Scientist: How does a small protein grip a surface of β-strands where greasy and aromatic side chains lie among charged ones? It has to cover the former without stranding the latter. Our target is an archaeal Lrp/AsnC family transcriptional regulator.

Target: MVTAYVLVTAKSGMEREIFAQLEDIKQVKKVYEIFGEWDLIAEVVVKELPELDVIISEKIRVIPEVEMTSTLIAVE

Starting minibinder: SEKVRVVLFEVSRETGLRLTPELKARARAIVAESPDSVVVFAYDGDDPDYSDLLDNPKIHVTPLPERRGDIAEYVRFLIAAMREAVAEQRRRQ

Structure prediction before any mutation:
């Protein structure tokens, strides 16, 4: 299993809507709300790295009000 | 399935976020939304007065490390602070 933290910036005022959409993704286990340089952190757990790339590209970055993402792989 | 909402405010020169009466009111509103909500203030630089918030057990305050390291270490610190606040809340329930 691979755990990653996907850092997200959001269009102003859309943070709560994006939070809800991220929570609906099966592989997203927890979403953290931050008022800082990033707006949200999604904890994503996948079987293998290729699935992570699919989740980011096809489920997270397609959300219209998501402006930027950055991914950190958790080393266990 | 237990839902715990956690929100972190980064009060620092880098973000420009300041501990104003408006920000304190926002934090109180967030923790009032549900029994499971917690707020964490992570601060850097000046030592703001959090004393009027610390009577609320759902509001937590932690200093940011002076040396944050790279982005991965910084993010791990924020997540750890938020996870500790959630764990603390659960112990009180």

Colleague: Every structure and effect here comes from prediction, with no binding measurements behind it. The binder's first strand pairs with the target's strand at E33 and F35, while its second helix lies across target Y5, L7, Y32, I41 and L72. Each design mutates the parent, the best binder so far, and is judged against it.

Scientist: What do V7H, E10T and M82V do?

Colleague: The predicted effect is strongly negative, and no reliable complex emerges. In the parent, V7 rests on target E33 and F35, E10 makes a backbone hydrogen bond to F35, and M82 covers target Y32 and I34. Valine may lack methionine's reach, but any of the three could be responsible.

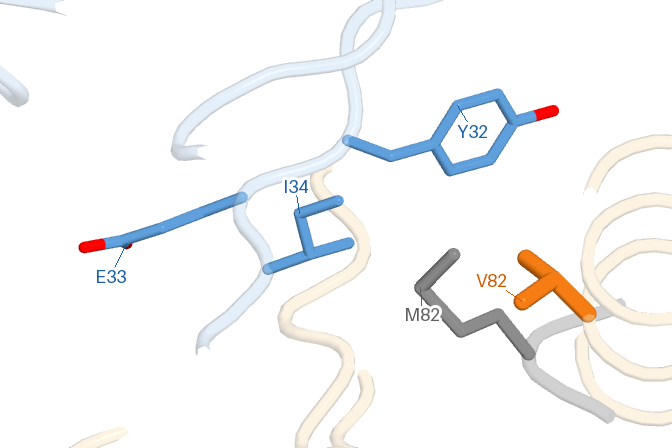
M82V near target Y32, E33 and I34, with the old side chain gray, the new one orange and target residues blue. These views use one predicted model apiece and draw its polar contacts as dashes; the description keeps to bonds found in a majority of the models.

Scientist: And L8F with F9L?

Colleague: The predicted effect is again strongly negative, leaving the binder's placement uncertain. L8 pairs its backbone with target E33 and F35 and touches I34, while F9 lies against F35. The swap preserves composition, which suggests that shape matters at these positions.

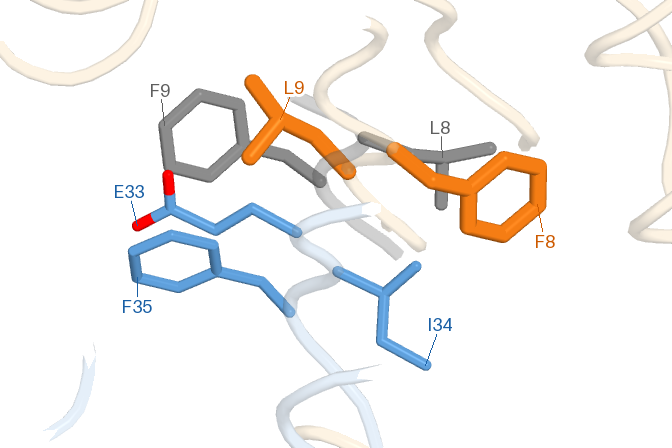
L8F and F9L beside target E33, I34 and F35.

Scientist: What about L17T and V86E?

Colleague: Their predicted effect is positive, and both enter the parent. Loop residue 17 gives up a faint contact with target F35. On the second helix, V86 had no steady partner, whereas E86 forms a salt bridge with target K30. That plausibly outweighs binder R90 now sitting near the same lysine, although L17T may also contribute.

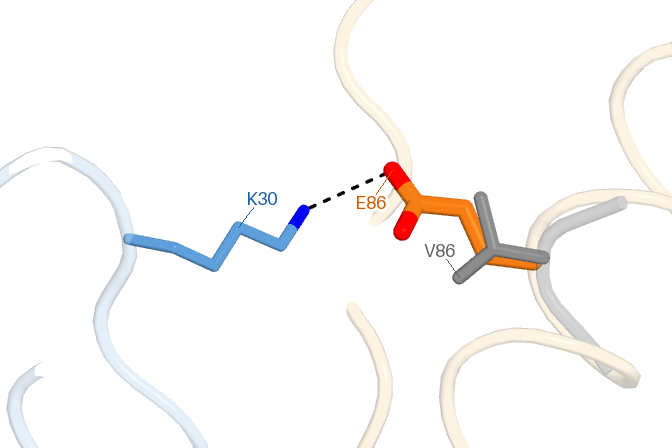
V86E with target K30.

Scientist: How do R5I and V7L fare?

Colleague: They have a strongly negative predicted effect, with no dependable docking. R5 lies against target R16 and E33, tolerating the like charge of one while forming a salt bridge with the other. Isoleucine cannot make that bridge, and leucine may fit V7's spot on target E33 and F35 less well.

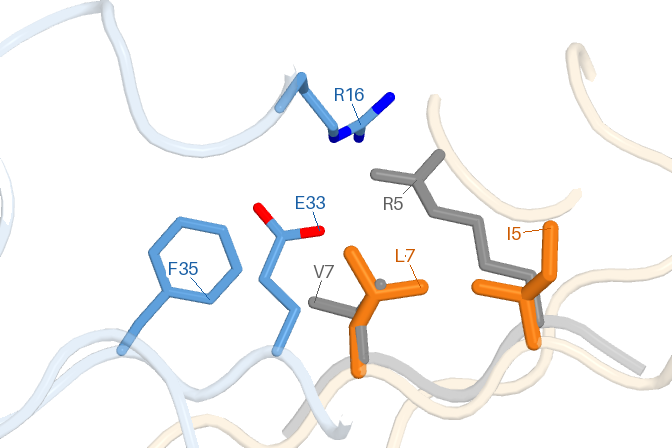
V7L and R5I near target R16, E33 and F35.

Scientist: Suppose we take T15L and I71F.

Colleague: The predicted effect is positive, so the parent gains both. In the loop, T15 touched target G36, while L15 reaches E37. On the second helix, I71 only grazed target L72, but F71 settles against L7. The larger nonpolar side chains probably fill space better, though their contributions cannot be separated.

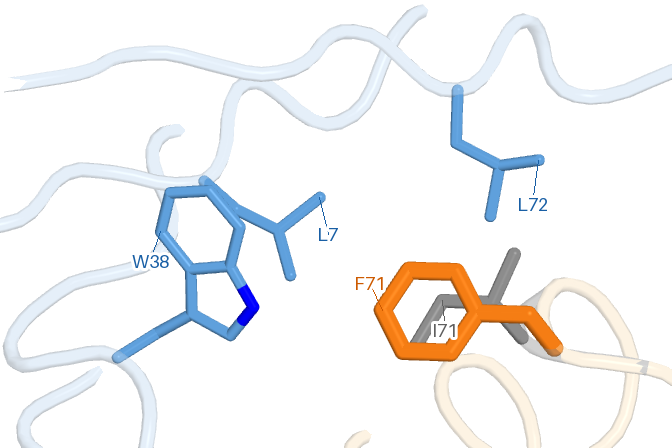
I71F among target L7, W38 and L72.

Scientist: What follows from V7A and E10Q?

Colleague: A large negative effect is predicted. Alanine loses valine's packing on target E33 and scarcely reaches F35. E10 bonded to the backbone of target F35 and E37 and lay against G36; Q10 merely brushes E37. Binder R83 also stops packing on target Y32. Since glutamine has the same backbone, the lost pairing suggests that the strand has shifted.

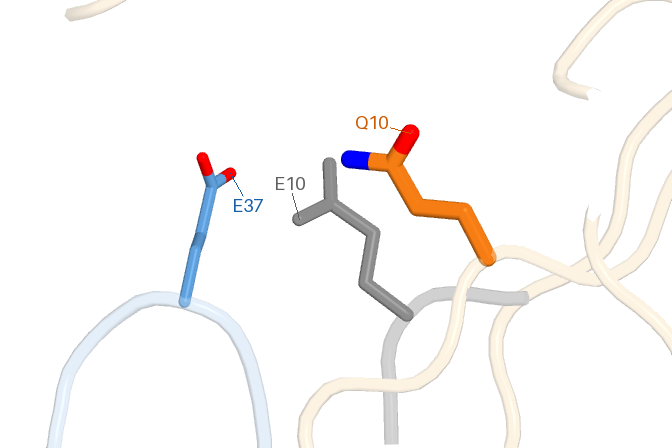
E10Q near target E37, with the old binder laid onto the new pose.

Scientist: And L15S, R76L and I79V together?

Colleague: Here the predicted effect is negative. S15 touches target G36 instead of E37, and the parent's salt bridge from binder R67 to E37 disappears. On the helix, L76 meets target Y5 and L72, where arginine only skimmed I73 and V75. V79 keeps isoleucine's partners, target Y5, Y32 and I41. The visible losses point to the loop, but a smaller residue 79 could also cost something.

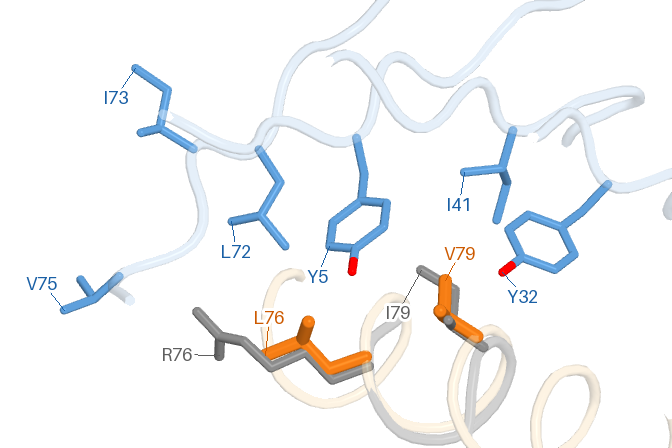
I79V and R76L with target Y5, Y32, I41, L72, I73 and V75.

Scientist: What happens with V7H and R26Y?

Colleague: The effect is predicted to be strongly negative. H7 hydrogen-bonds to target E33 but abandons valine's packing, and Y26, on the first helix, loses arginine's contact with target F35. Binder F71 picks up target S70, while R5, R67 and R83 lose interactions. Uncovering the F35 ring may cost more than a hydrogen bond repays.

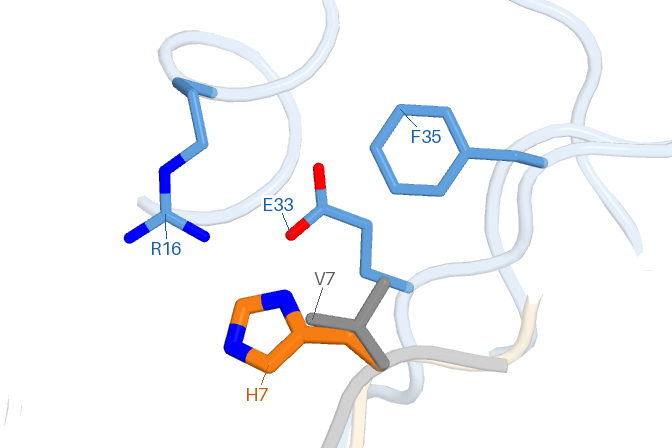
V7H beside target R16, E33 and F35.

Scientist: Consider E10V, L15A and F71I.

Colleague: Strongly negative, by prediction, with no trustworthy arrangement of the chains. These mutations shrink the side chains that meet target E37 and L7, and replace E10 where it runs along target F35 to E37. Several supports may be weakening at once.

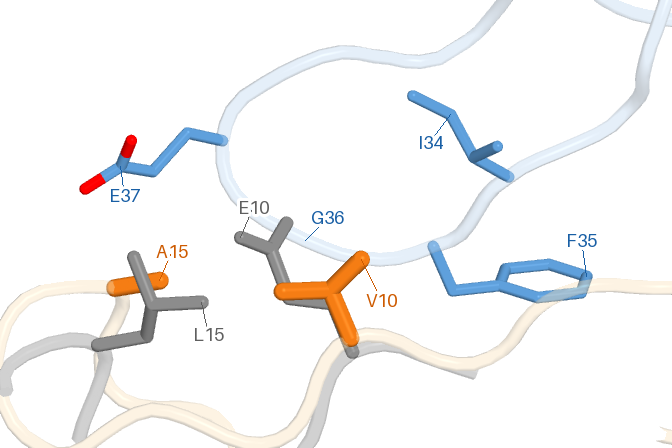
E10V and L15A along target I34, F35, G36 and E37.

Scientist: What of R5S, L8F and I79R?

Colleague: The predicted effect is heavily negative, and the binder finds no clear position. Serine cannot replace R5's salt bridge to target E33, and phenylalanine adds bulk beside target I34. Arginine brings a charge to where I79 nestles among target Y5, Y32 and I41, which is probably costly.

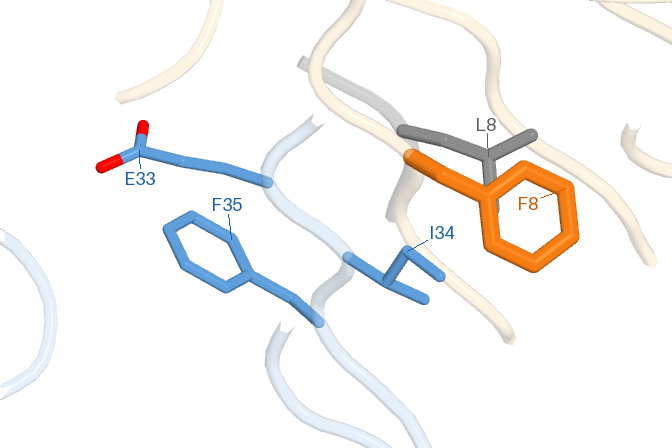
L8F next to target E33, I34 and F35.

Scientist: How about L15T and L54A?

Colleague: These give a negative predicted effect. Loop position 54 has no steady target contact either way. T15 retreats from target E37 to G36, binder E10 and R67 lose their bonds to E37, and binder E14 comes near its like charge. The echo of L15S suggests that leucine helps organize this corner.

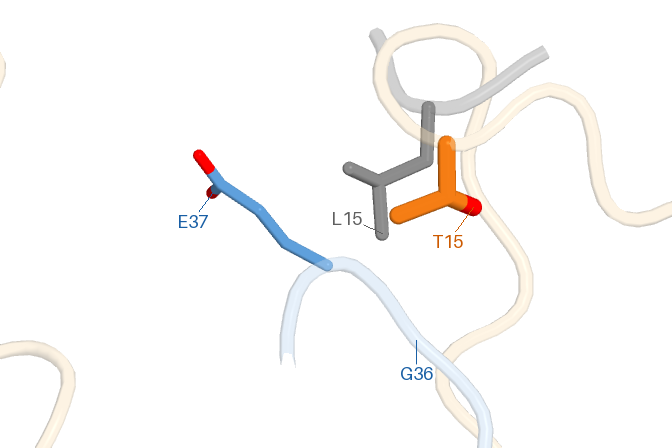
L15T with target G36 and E37.

Scientist: And R5W, E10W and V75I?

Colleague: Their predicted effect is sharply negative; no convincing complex forms. Bulky rings replace R5 at target E33 and E10 beside target G36, while isoleucine enlarges V75 against target L7 and L72. Lost charges and crowding are both plausible causes.

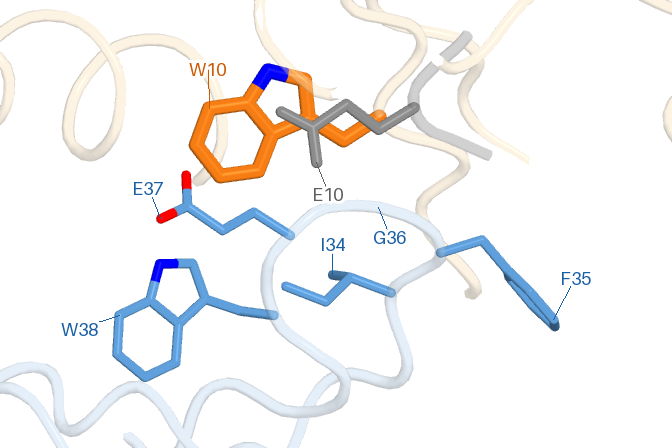
E10W near target I34, F35, G36, E37 and W38.

Scientist: What comes of R5H, R67N and R76K?

Colleague: The prediction is a negative effect. H5 and N67 lose steady contact, taking away the salt bridges to target E33 and E37. K76 grazes target L72, as marginal a contact as arginine made. Binder F71, Y74 and L78 gain packing on target S70, W38 and I41, respectively, while R83 loses its packing on Y32. The gains apparently cannot replace the charge pairs.

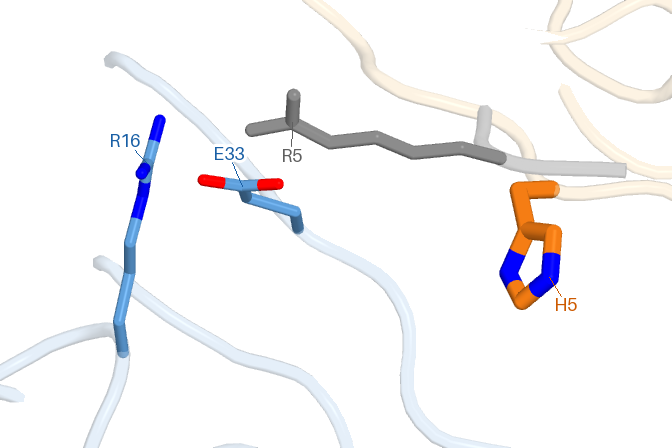
R5H near target R16 and E33.

Scientist: Take L8F with R76F.

Colleague: The predicted effect is strongly negative. Yet F8 keeps leucine's backbone pairing and its contact with target I34, F76 rests on target L72, and binder F71 and L78 gain contacts. The losses lie elsewhere: binder K3's salt bridge to target E23, and the bonds from E10 and R67 to target E37. The rings may nudge the whole binder, but local contacts do not explain the result.

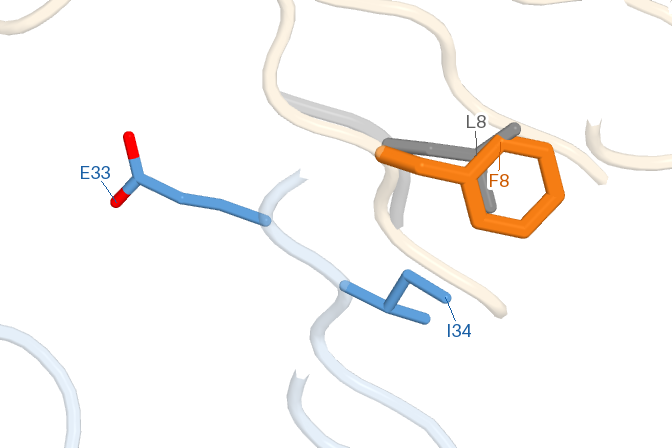
L8F beside target E33 and I34.

Scientist: What do K3N and V6K bring?

Colleague: A strongly negative predicted effect, without a settled binding mode. Asparagine lacks the charge that pairs K3 with target E23. V6 hardly touches target E33, so lysine there might instead disturb the binder's own strand or place a charge unfavorably.

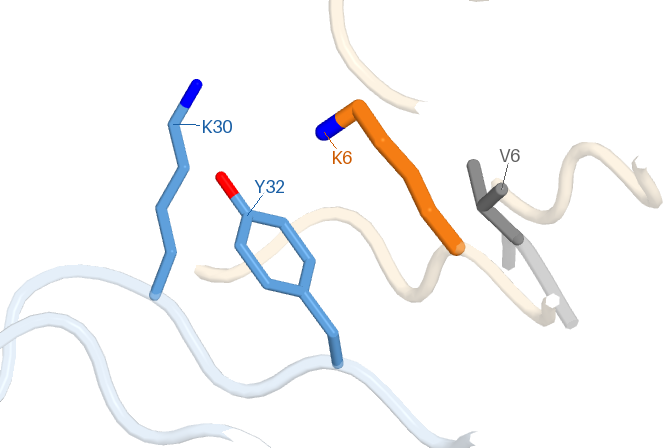
V6K near target K30 and Y32.

Scientist: And L8Q, F9H and E86K?

Colleague: For these, the predicted effect is strongly negative and the docking is unresolved. More polar side chains replace those covering target I34 and F35, and K86 would face target K30 with a like charge. Each could plausibly hurt.

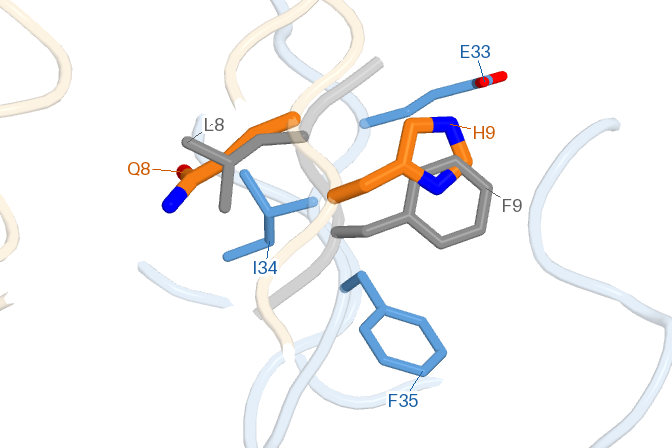
L8Q and F9H along target E33, I34 and F35.

Scientist: How do R5Y, E10L and R67H turn out?

Colleague: The predicted effect is deeply negative, with no credible placement. The arginines that pair with target E33 and E37 are gone, and leucine displaces E10 beside target G36. Losing polar anchors at both ends of the paired strand is a likely reason.

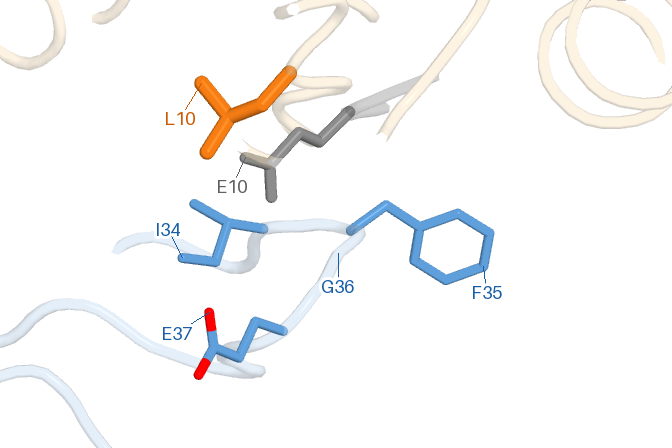
E10L beside target I34, F35, G36 and E37.

Scientist: What about Y43D, R76L and Q89F?

Colleague: The predicted effect is positive, and all three are kept. Binder positions 43, on the second strand, and 89, on the second helix, have no steady target contact before or after. L76 trades arginine's glancing contacts for packing on target Y5, a natural partner for leucine. That is the visible gain, though the others could act indirectly. It also suggests that L15S or I79V caused the earlier setback involving R76L.

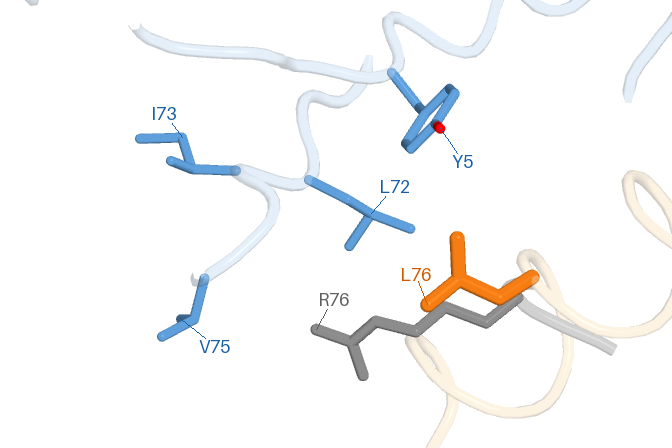
R76L with target Y5, L72, I73 and V75.

Scientist: Which design is best overall?

Colleague: That one, carrying T15L, L17T, Y43D, I71F, R76L, V86E and Q89F. Its interface is confidently modelled, and its predicted standing is far above the start.

Final sequence: SEKVRVVLFEVSRELGTRLTPELKARARAIVAESPDSVVVFADDGDDPDYSDLLDNPKIHVTPLPERRGDFAEYVLFLIAAMREAEAEFRRRQ

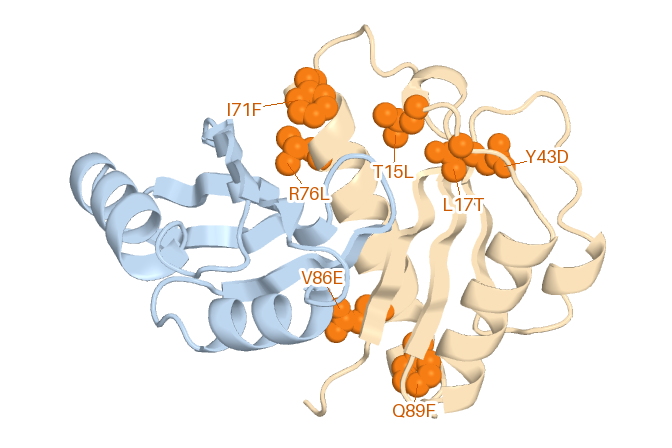
The final complex, with the target pale blue, the binder pale orange and side chains that differ from the start as orange spheres.

Scientist: So what does this target want from a binder?

Colleague: The predictions favor a strand paired with target E33 and F35 through the backbone of binder L8 and E10, with V7, F9 and R26 covering the F35 ring. They favor nonpolar helix residues on the neighboring sheet: binder F71 on target L7, A72 and V75 on target L72, L76 on target Y5, and I79 and M82 around target Y32. Complementary charges surround these, pairing binder K3, R5, R67, R83 and E86 with target E23, E33, E37, E43 and K30, respectively. Binder position 15 does best with leucine reaching target E37.

Because mutations come in groups, individual assignments remain inferences. Still, the predictions argue against shrinking L15, removing those charge pairs, or reshaping the paired strand, where every design that changes a residue fares worse.